Side-chain replacements in a minibinder against a Blepharisma stoltei autophagy-related protein

The target was an autophagy-related protein from Blepharisma stoltei, possibly a single domain of it. The binder had 93 residues.

Target sequence: MSESIMFNYKAQNPLEKRKAECESIMKSWPDRIPIILEKDPRSQLESIQKFKFLCPYDYTVQKFLTSIRLKVNLPKDVALFLFVNGIDLMTGDSTMKEIYERKKDEDGFIYLNYSDHPVLGG

Starting binder sequence: MKRKKIKGYEDLENSKKFSDKNINKAMKIQYKADFKLLDKLKKELKKELKKYYSGDKSKKRIKKIEKLFREIKELEKIFSKNPDKIKKLFAEQ

In silico complex, binder last:
Amino acid sequence: MSESIMFNYKAQNPLEKRKAECESIMKSWPDRIPIILEKDPRSQLESIQKFKFLCPYDYTVQKFLTSIRLKVNLPKDVALFLFVNGIDLMTGDSTMKEIYERKKDEDGFIYLNYSDHPVLGG
Amino acid sequence: MKRKKIKGYEDLENSKKFSDKNINKAMKIQYKADFKLLDKLKKELKKELKKYYSGDKSKKRIKKIEKLFREIKELEKIFSKNPDKIKKLFAEQ
């Protein structure tokens, strides 16, 4: 569907700045996945203010999703869905390490979107 | 071992907030919300199909019906991937 979604972090920060920031973070936290998480622009959820996360490598997707749910205090009747680069719905028992190794950006971050819908836009 | 906090980043490593009990509770809440959304989407699809077959076949209605089919299909995949895990979570009171 959508080929790419521009993340605000990428729009506001050139590649060399993003690379330098990610390298600094990974030096300080070598056992964490550095994550940029932004709202799917078409979702009616509130945008989060703190969008930079550090996730242990051994988290499953489900554990990560529920951790985000707890961090943002979503109402009980709101389902949460996560997408990699605004394309692939994150599901199942895959570890965050597996997804990171396959899908990390050239700057070292992995870019995720959150939504209240199980498909992006349209 | 505690590490130096880095400004602007949220570390998801365990605190009392992210205990296994709280994570499991949040998983139940998420699955309940998924079930509720699925029911809502199916009811909405039924309503839109009724309008479609009653003669309102606009492009807008067709696009909405197609989106509802996609959303329902993706939600049903979530339940089919983890049926035993879902049963276990809801068996725990």

The site spanned the target strand K52 to P56, the helical stretch Q62 to K71, the segment K76 to F81 and the C-terminal tail. The binder's N-terminal loop paired with the strand, its first helix crossed the helical stretch, and its second helix lay by F81 and the tail.

The effects of replacements were inferred by computation, so structures and outcomes alike were predicted rather than measured. Each round modified the reference, the best design up to that point, and was compared with it.

Round 1. The binder was altered by E10->Y, M27->I and L75->W, and its predicted grip loosened. In the loop, Y10 kept the backbone pairing with target K52 and L54 but lacked the charge for the salt bridge to K71. In the first helix, I27 lost target T66, and in the second, W75 only grazed target F81 and P118, where leucine had fitted closely. Any of these losses could have contributed.

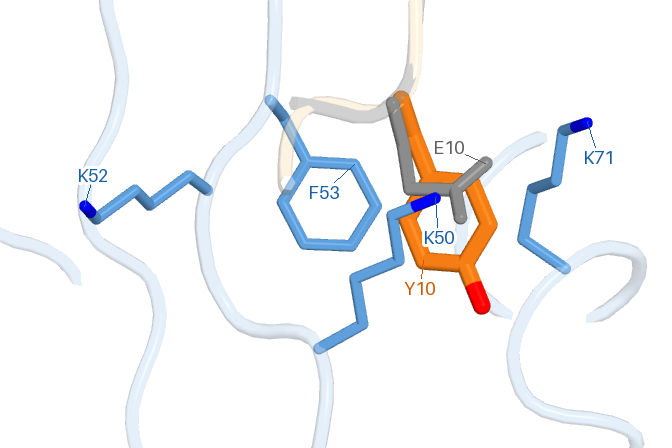
Binder E10->Y beside target K50, K52, F53 and K71, with the old side chain gray, the new one orange and target residues blue. These views use one predicted model apiece and draw its polar contacts as dashes; the discussion ignores those that don't recur across predictions.

Round 2. For E10->L and L12->V, binding was expected to fall. Both loop positions kept their backbone hydrogen bonds, but L10 gave up the salt bridge to target K71. L12 had sat among target F53, C55, Y59, F64 and S67, and the shorter valine no longer reached F53. Backbone pairing alone seemed insufficient.

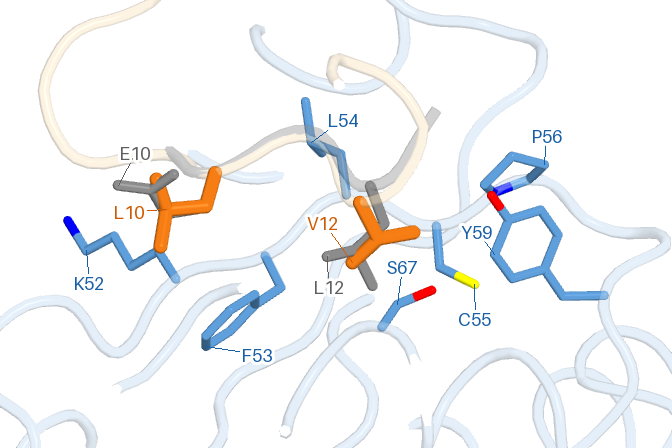
Binder L12->V and E10->L near target F53, L54, C55, Y59 and S67.

Round 3. Carrying K17->G and A33->E, the modelled complex appeared far less stable than the reference, and no reliable binding arrangement emerged. Loop residue K17 had rested on target L70, and first-helix A33 against target D77, V78 and A79. Glycine may have left the loop too flexible, while glutamate would bring bulk and negative charge beside D77.

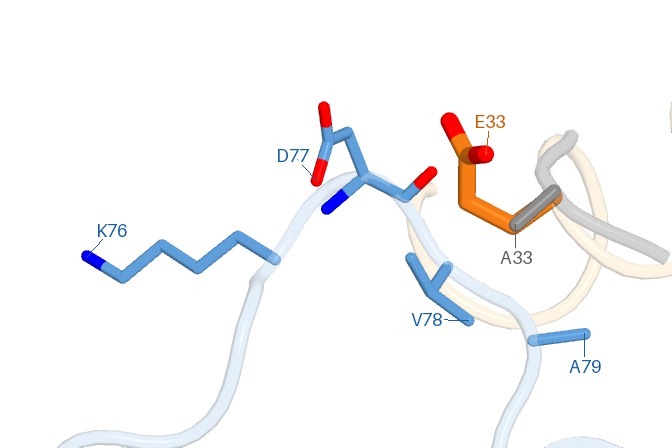
Binder A33->E beside target K76, D77, V78 and A79.

Round 4. With M27->S and A33->E, the predicted hold on the target slackened. S27 traded methionine's packing against target Q62 and T66 for a hydrogen bond to Q62. E33 kept alanine's neighbours but stood close to the like-charged target D77, suggesting repulsion.

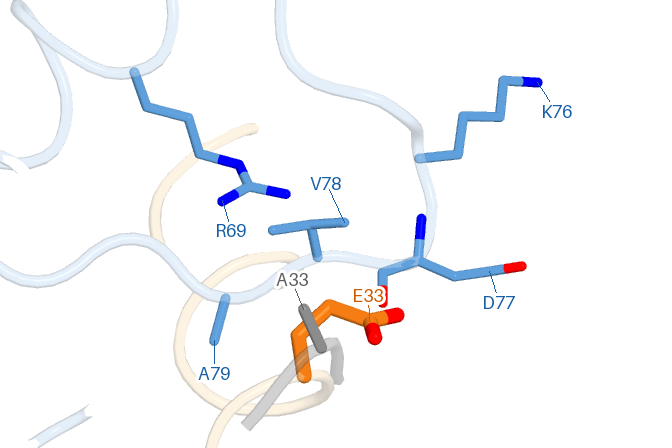
Binder A33->E near target R69, D77, V78 and A79.

Round 5. For R70->Y and K85->L, computed binding declined. R70, in the second helix, had only brushed target V119 and G121, and K85, in the third, target Q62. Neither new residue made a lasting contact. Elsewhere, binder L12 lost target Y59 while binder K81 gained a salt bridge to target D93, and these mixed shifts gave no clear explanation.

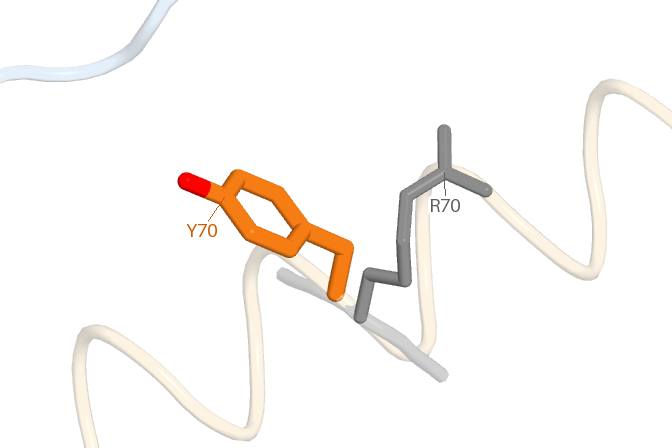
Binder R70->Y, with the old binder laid onto the new pose and no target residue close enough to draw.

Round 6. With Y9->A, A33->E and K81->R, the predicted complex was much less stable than the reference and had no dependable pose. Loop residue Y9 had hydrogen-bonded to target E21 and nestled among I25, K52, L54 and F109, roles that alanine could hardly fill. Second-helix K81 had bonded to target T91. Loss of the tyrosine was a plausible cause, but A33->E was also present.

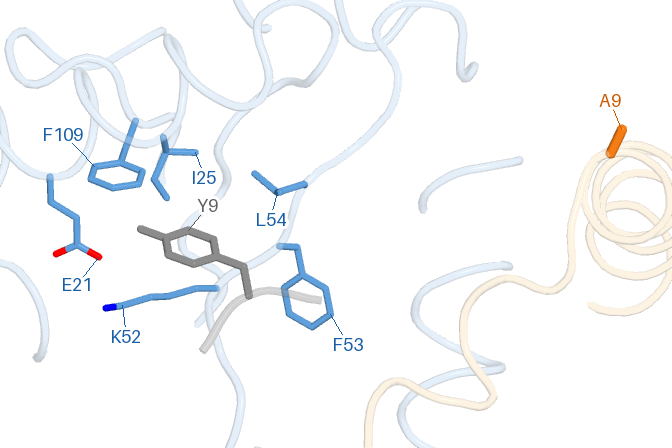
Binder Y9->A near target E21, I25, K52, L54 and F109, with the variant laid onto the earlier pose.

Round 7. The first helix was altered by N22->S, A26->S and Q30->F, which loosened the predicted grip. S22 lost a marginal contact with target L70, and S26 shifted from L70 to T66. F30 lay against target L65, T66 and R69 but could not reproduce glutamine's hydrogen bonds to R69 and the L80 backbone, probably leaving those polar groups less well satisfied.

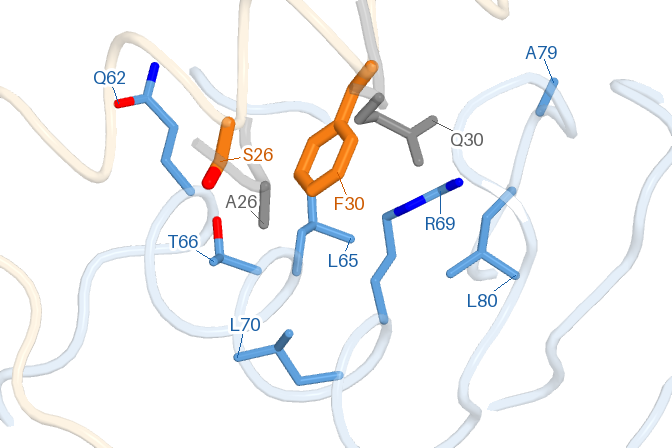
Binder Q30->F and A26->S near target L65, T66, R69, L70 and L80.

Round 8. For D11->K and R70->L, binding was expected to hold about level. In the loop, K11 exchanged a salt bridge with target R32 for a like-charge contact, while still touching target W29. Leucine at binder position 70 settled against target V119. Either the salt bridge mattered little or new packing offset it. The reference was retained.

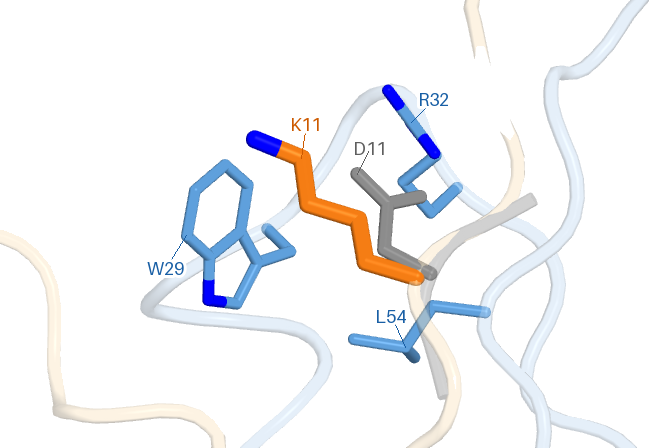
Binder D11->K beside target W29, R32 and L54.

Round 9. Carrying R3->K, E71->A and I78->Q, the modelled complex appeared about as stable as the reference, which stayed in place. Loop residue K3 remained on target W29, losing both the salt bridge to D31 and the like-charge approach to R32. In the second helix, A71 still met target P118 and V119, whereas Q78 only skimmed target F81. These positions seemed fairly tolerant.

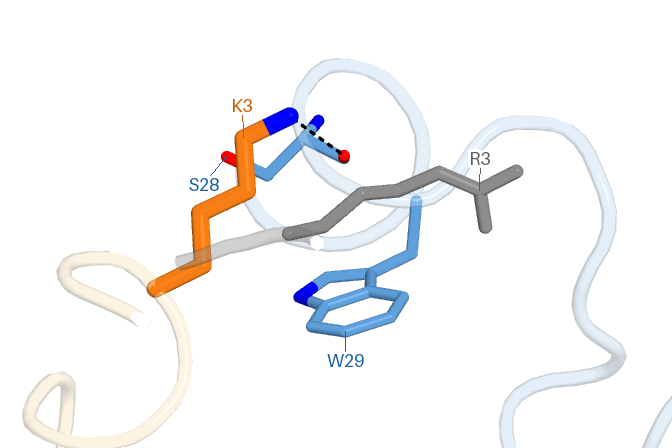
Binder R3->K near target S28 and W29, with the old binder laid onto the new pose.

Round 10. The binder received I29->M, A33->L and E71->Y, and its computed grip weakened. In the first helix, M29 lost isoleucine's contact with target K76, and L33 lost target V78. Y71 kept target V119 but not P118. Leucine's lack of charge suggested that bulk might also be a liability at position 33.

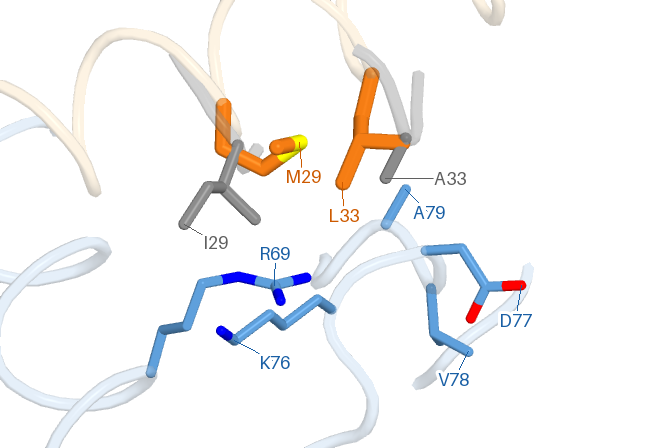
Binder A33->L and I29->M near target K76, D77, V78 and A79.

Round 11. For I23->K and A33->V, predicted binding fell sharply, and the binder could not be placed with confidence. I23, in the first helix, had lain against target S67. Lysine would put a charge near target L70 and K71, and branched valine might crowd the D77 to A79 segment. The two effects could not be separated.

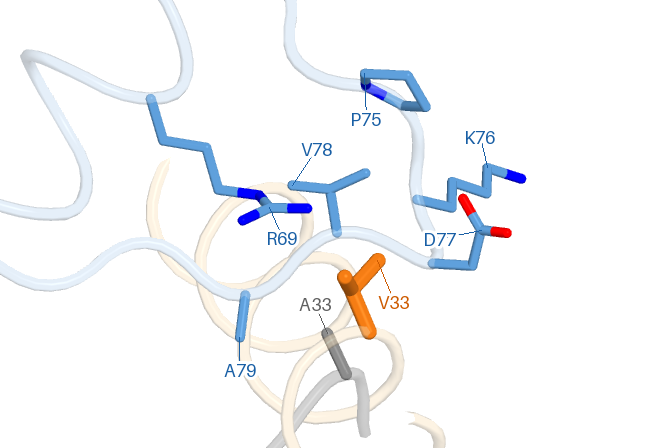
Binder A33->V near target D77, V78 and A79, with the variant laid onto the earlier pose.

Round 12. Carrying K17->L, K67->Y and K77->L, the modelled complex appeared more stable than the reference. L17 kept lysine's contact with target L70, now as a nonpolar pair. In the second helix, K67 had scarcely reached target G121, whereas Y67 lay along V119, G121 and G122 and hydrogen-bonded to the backbone of V119 and G121. Position 77 made no steady contact before or after. Engagement of the tail may have helped, although it was not tested alone. This variant became the reference.

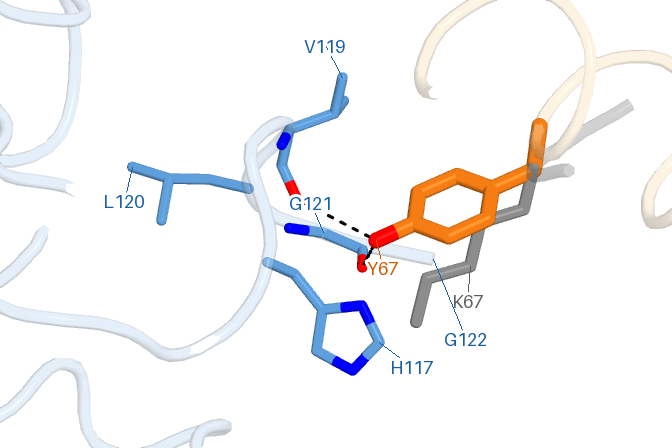
Binder K67->Y beside target V119, L120, G121 and G122.

Round 13. The binder was altered by F18->Y and E74->A, and its predicted grip tightened. Loop residue Y18 kept target S67 but left L70 and K71, while the smaller A74, in the second helix, touched target P118 instead of V119. Binder E10 gained a salt bridge to target K50, but binder Y67 lost its bond to V119. The contacts did not clearly account for the gain. Both replacements were carried into the new reference.

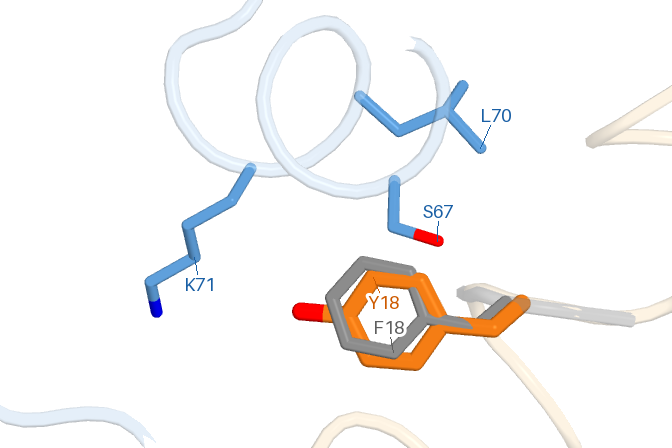
Binder F18->Y beside target S67, L70 and K71.

Round 14. For E10->D and K85->L, expected binding was about unchanged, and the reference was kept. The shorter D10 lost target K50 but preserved the strand pairing and the salt bridge to K71, while L85 gained a contact with target Q62. Together with rounds 1 and 2, this suggested that negative charge mattered more than length at position 10.

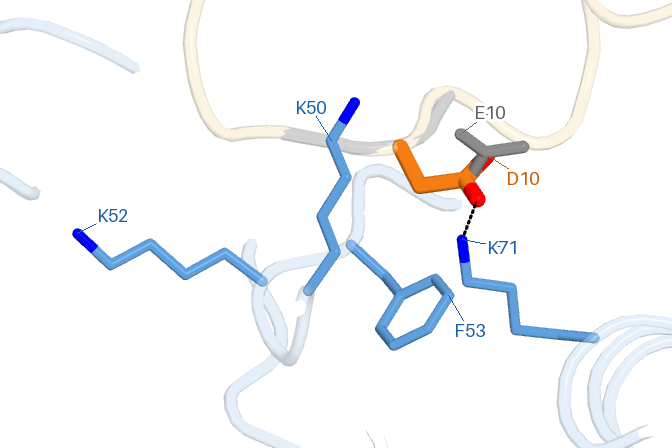
Binder E10->D beside target K50, K52, F53 and K71.

Round 15. With I6->F, E71->D and L77->V, the predicted complex was less stable than the reference. In the loop, F6 added target S24 and S28 to isoleucine's contacts with I25 and W29. However, D71 lost target V119 and the hydrogen bond that E71 had by then formed with H117, and V77 lost leucine's newly acquired contact with target T91. The shortened side chains may have outweighed the broader aromatic contact.

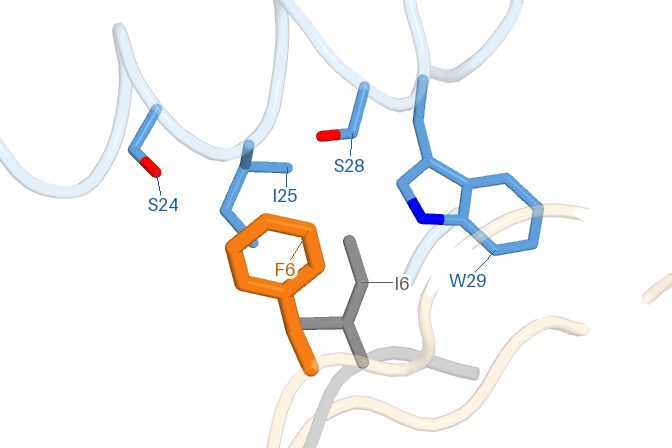
Binder I6->F beside target S24, I25, S28 and W29.

Round 16. The replacements I29->M, E71->L and L75->E loosened the modelled grip. M29 still touched target K76, and L71 kept target P118 and V119 but could not bond to H117. E75 retained leucine's neighbours, placing a charge against the nonpolar target F81 and P118, where shedding its water was probably costly.

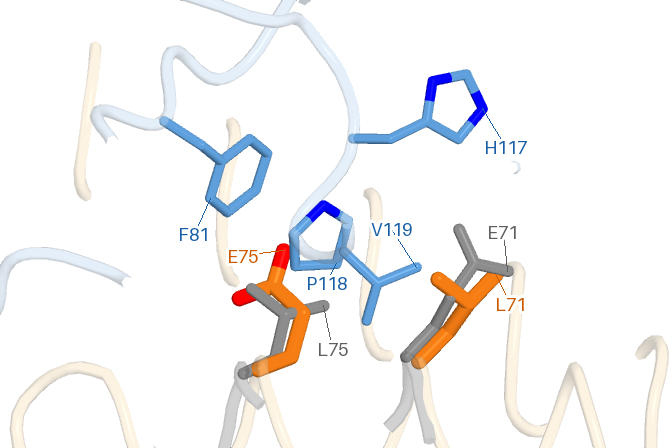
Binder E71->L and L75->E near target F81, H117, P118 and V119.

Round 17. For K4->F, D11->E and Y67->R, binding was predicted to stay about the same, so the reference stood. In the loop, F4 lacked the earlier backbone bond to target W29, and E11 touched W29 instead of pairing with R32. R67 hydrogen-bonded to the backbone of target V119, G121 and G122, suggesting that the tail could accept a long hydrogen-bond donor in place of a ring.

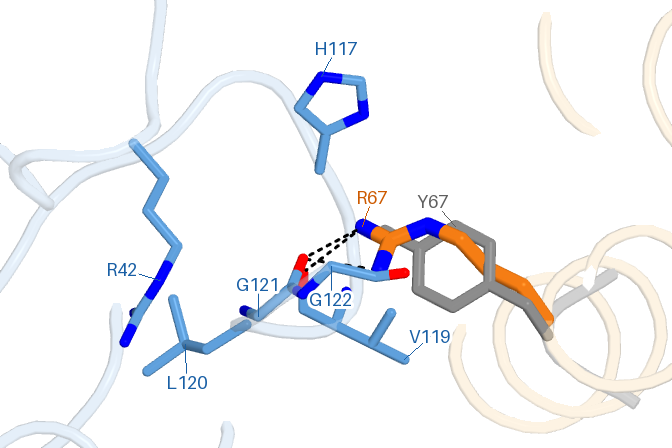
Binder Y67->R beside target V119, L120, G121 and G122.

The best design overall came from round 13 and combined K17->L, F18->Y, K67->Y, E74->A and K77->L. It was predicted to bind far better than the starting binder, with a confidently modelled interface.

Final binder sequence: MKRKKIKGYEDLENSKLYSDKNINKAMKIQYKADFKLLDKLKKELKKELKKYYSGDKSKKRIKKIEYLFREIKALELIFSKNPDKIKKLFAEQ

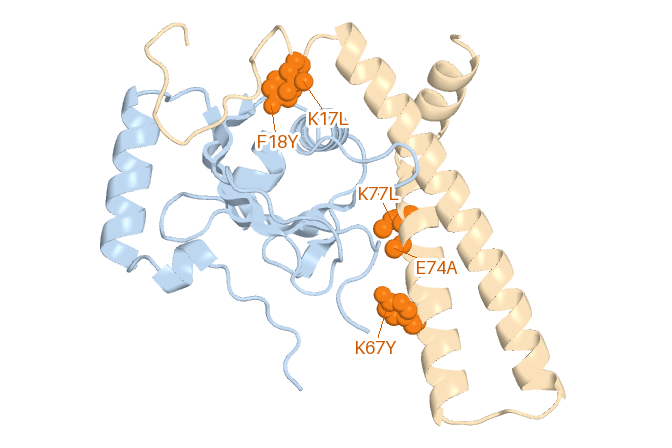
The final complex, with the target pale blue, the binder pale orange and side chains that differ from the start as orange spheres.

Because replacements always came in groups, preferences at single positions remained inferences. Along the target strand, the predictions favored backbone pairing through binder positions 10 and 12, with tyrosine at 9 reaching target E21, an acid at 10 facing target K71, and leucine at 12 beside target F53 and F64. In the first helix, they favored nonpolar I23 and M27, glutamine at 30 to bond with target R69 and L80, and alanine at 33. Every variant with a larger residue at 33 fared worse.

The best predictions also paired binder L17 with target L70, included Y18, and presented Y67, E71 and A74 to the target tail, with L75 against target F81 and L77 against target T91. Binder positions 3, 4, 11 and 78 appeared more permissive. The changes to avoid, on these predictions, were removing the ring at 9 or the charge at 10, shortening 12, replacing the hydrogen-bonding side chain at 30 with a nonpolar ring, enlarging 33, and putting charge or extra bulk at 75.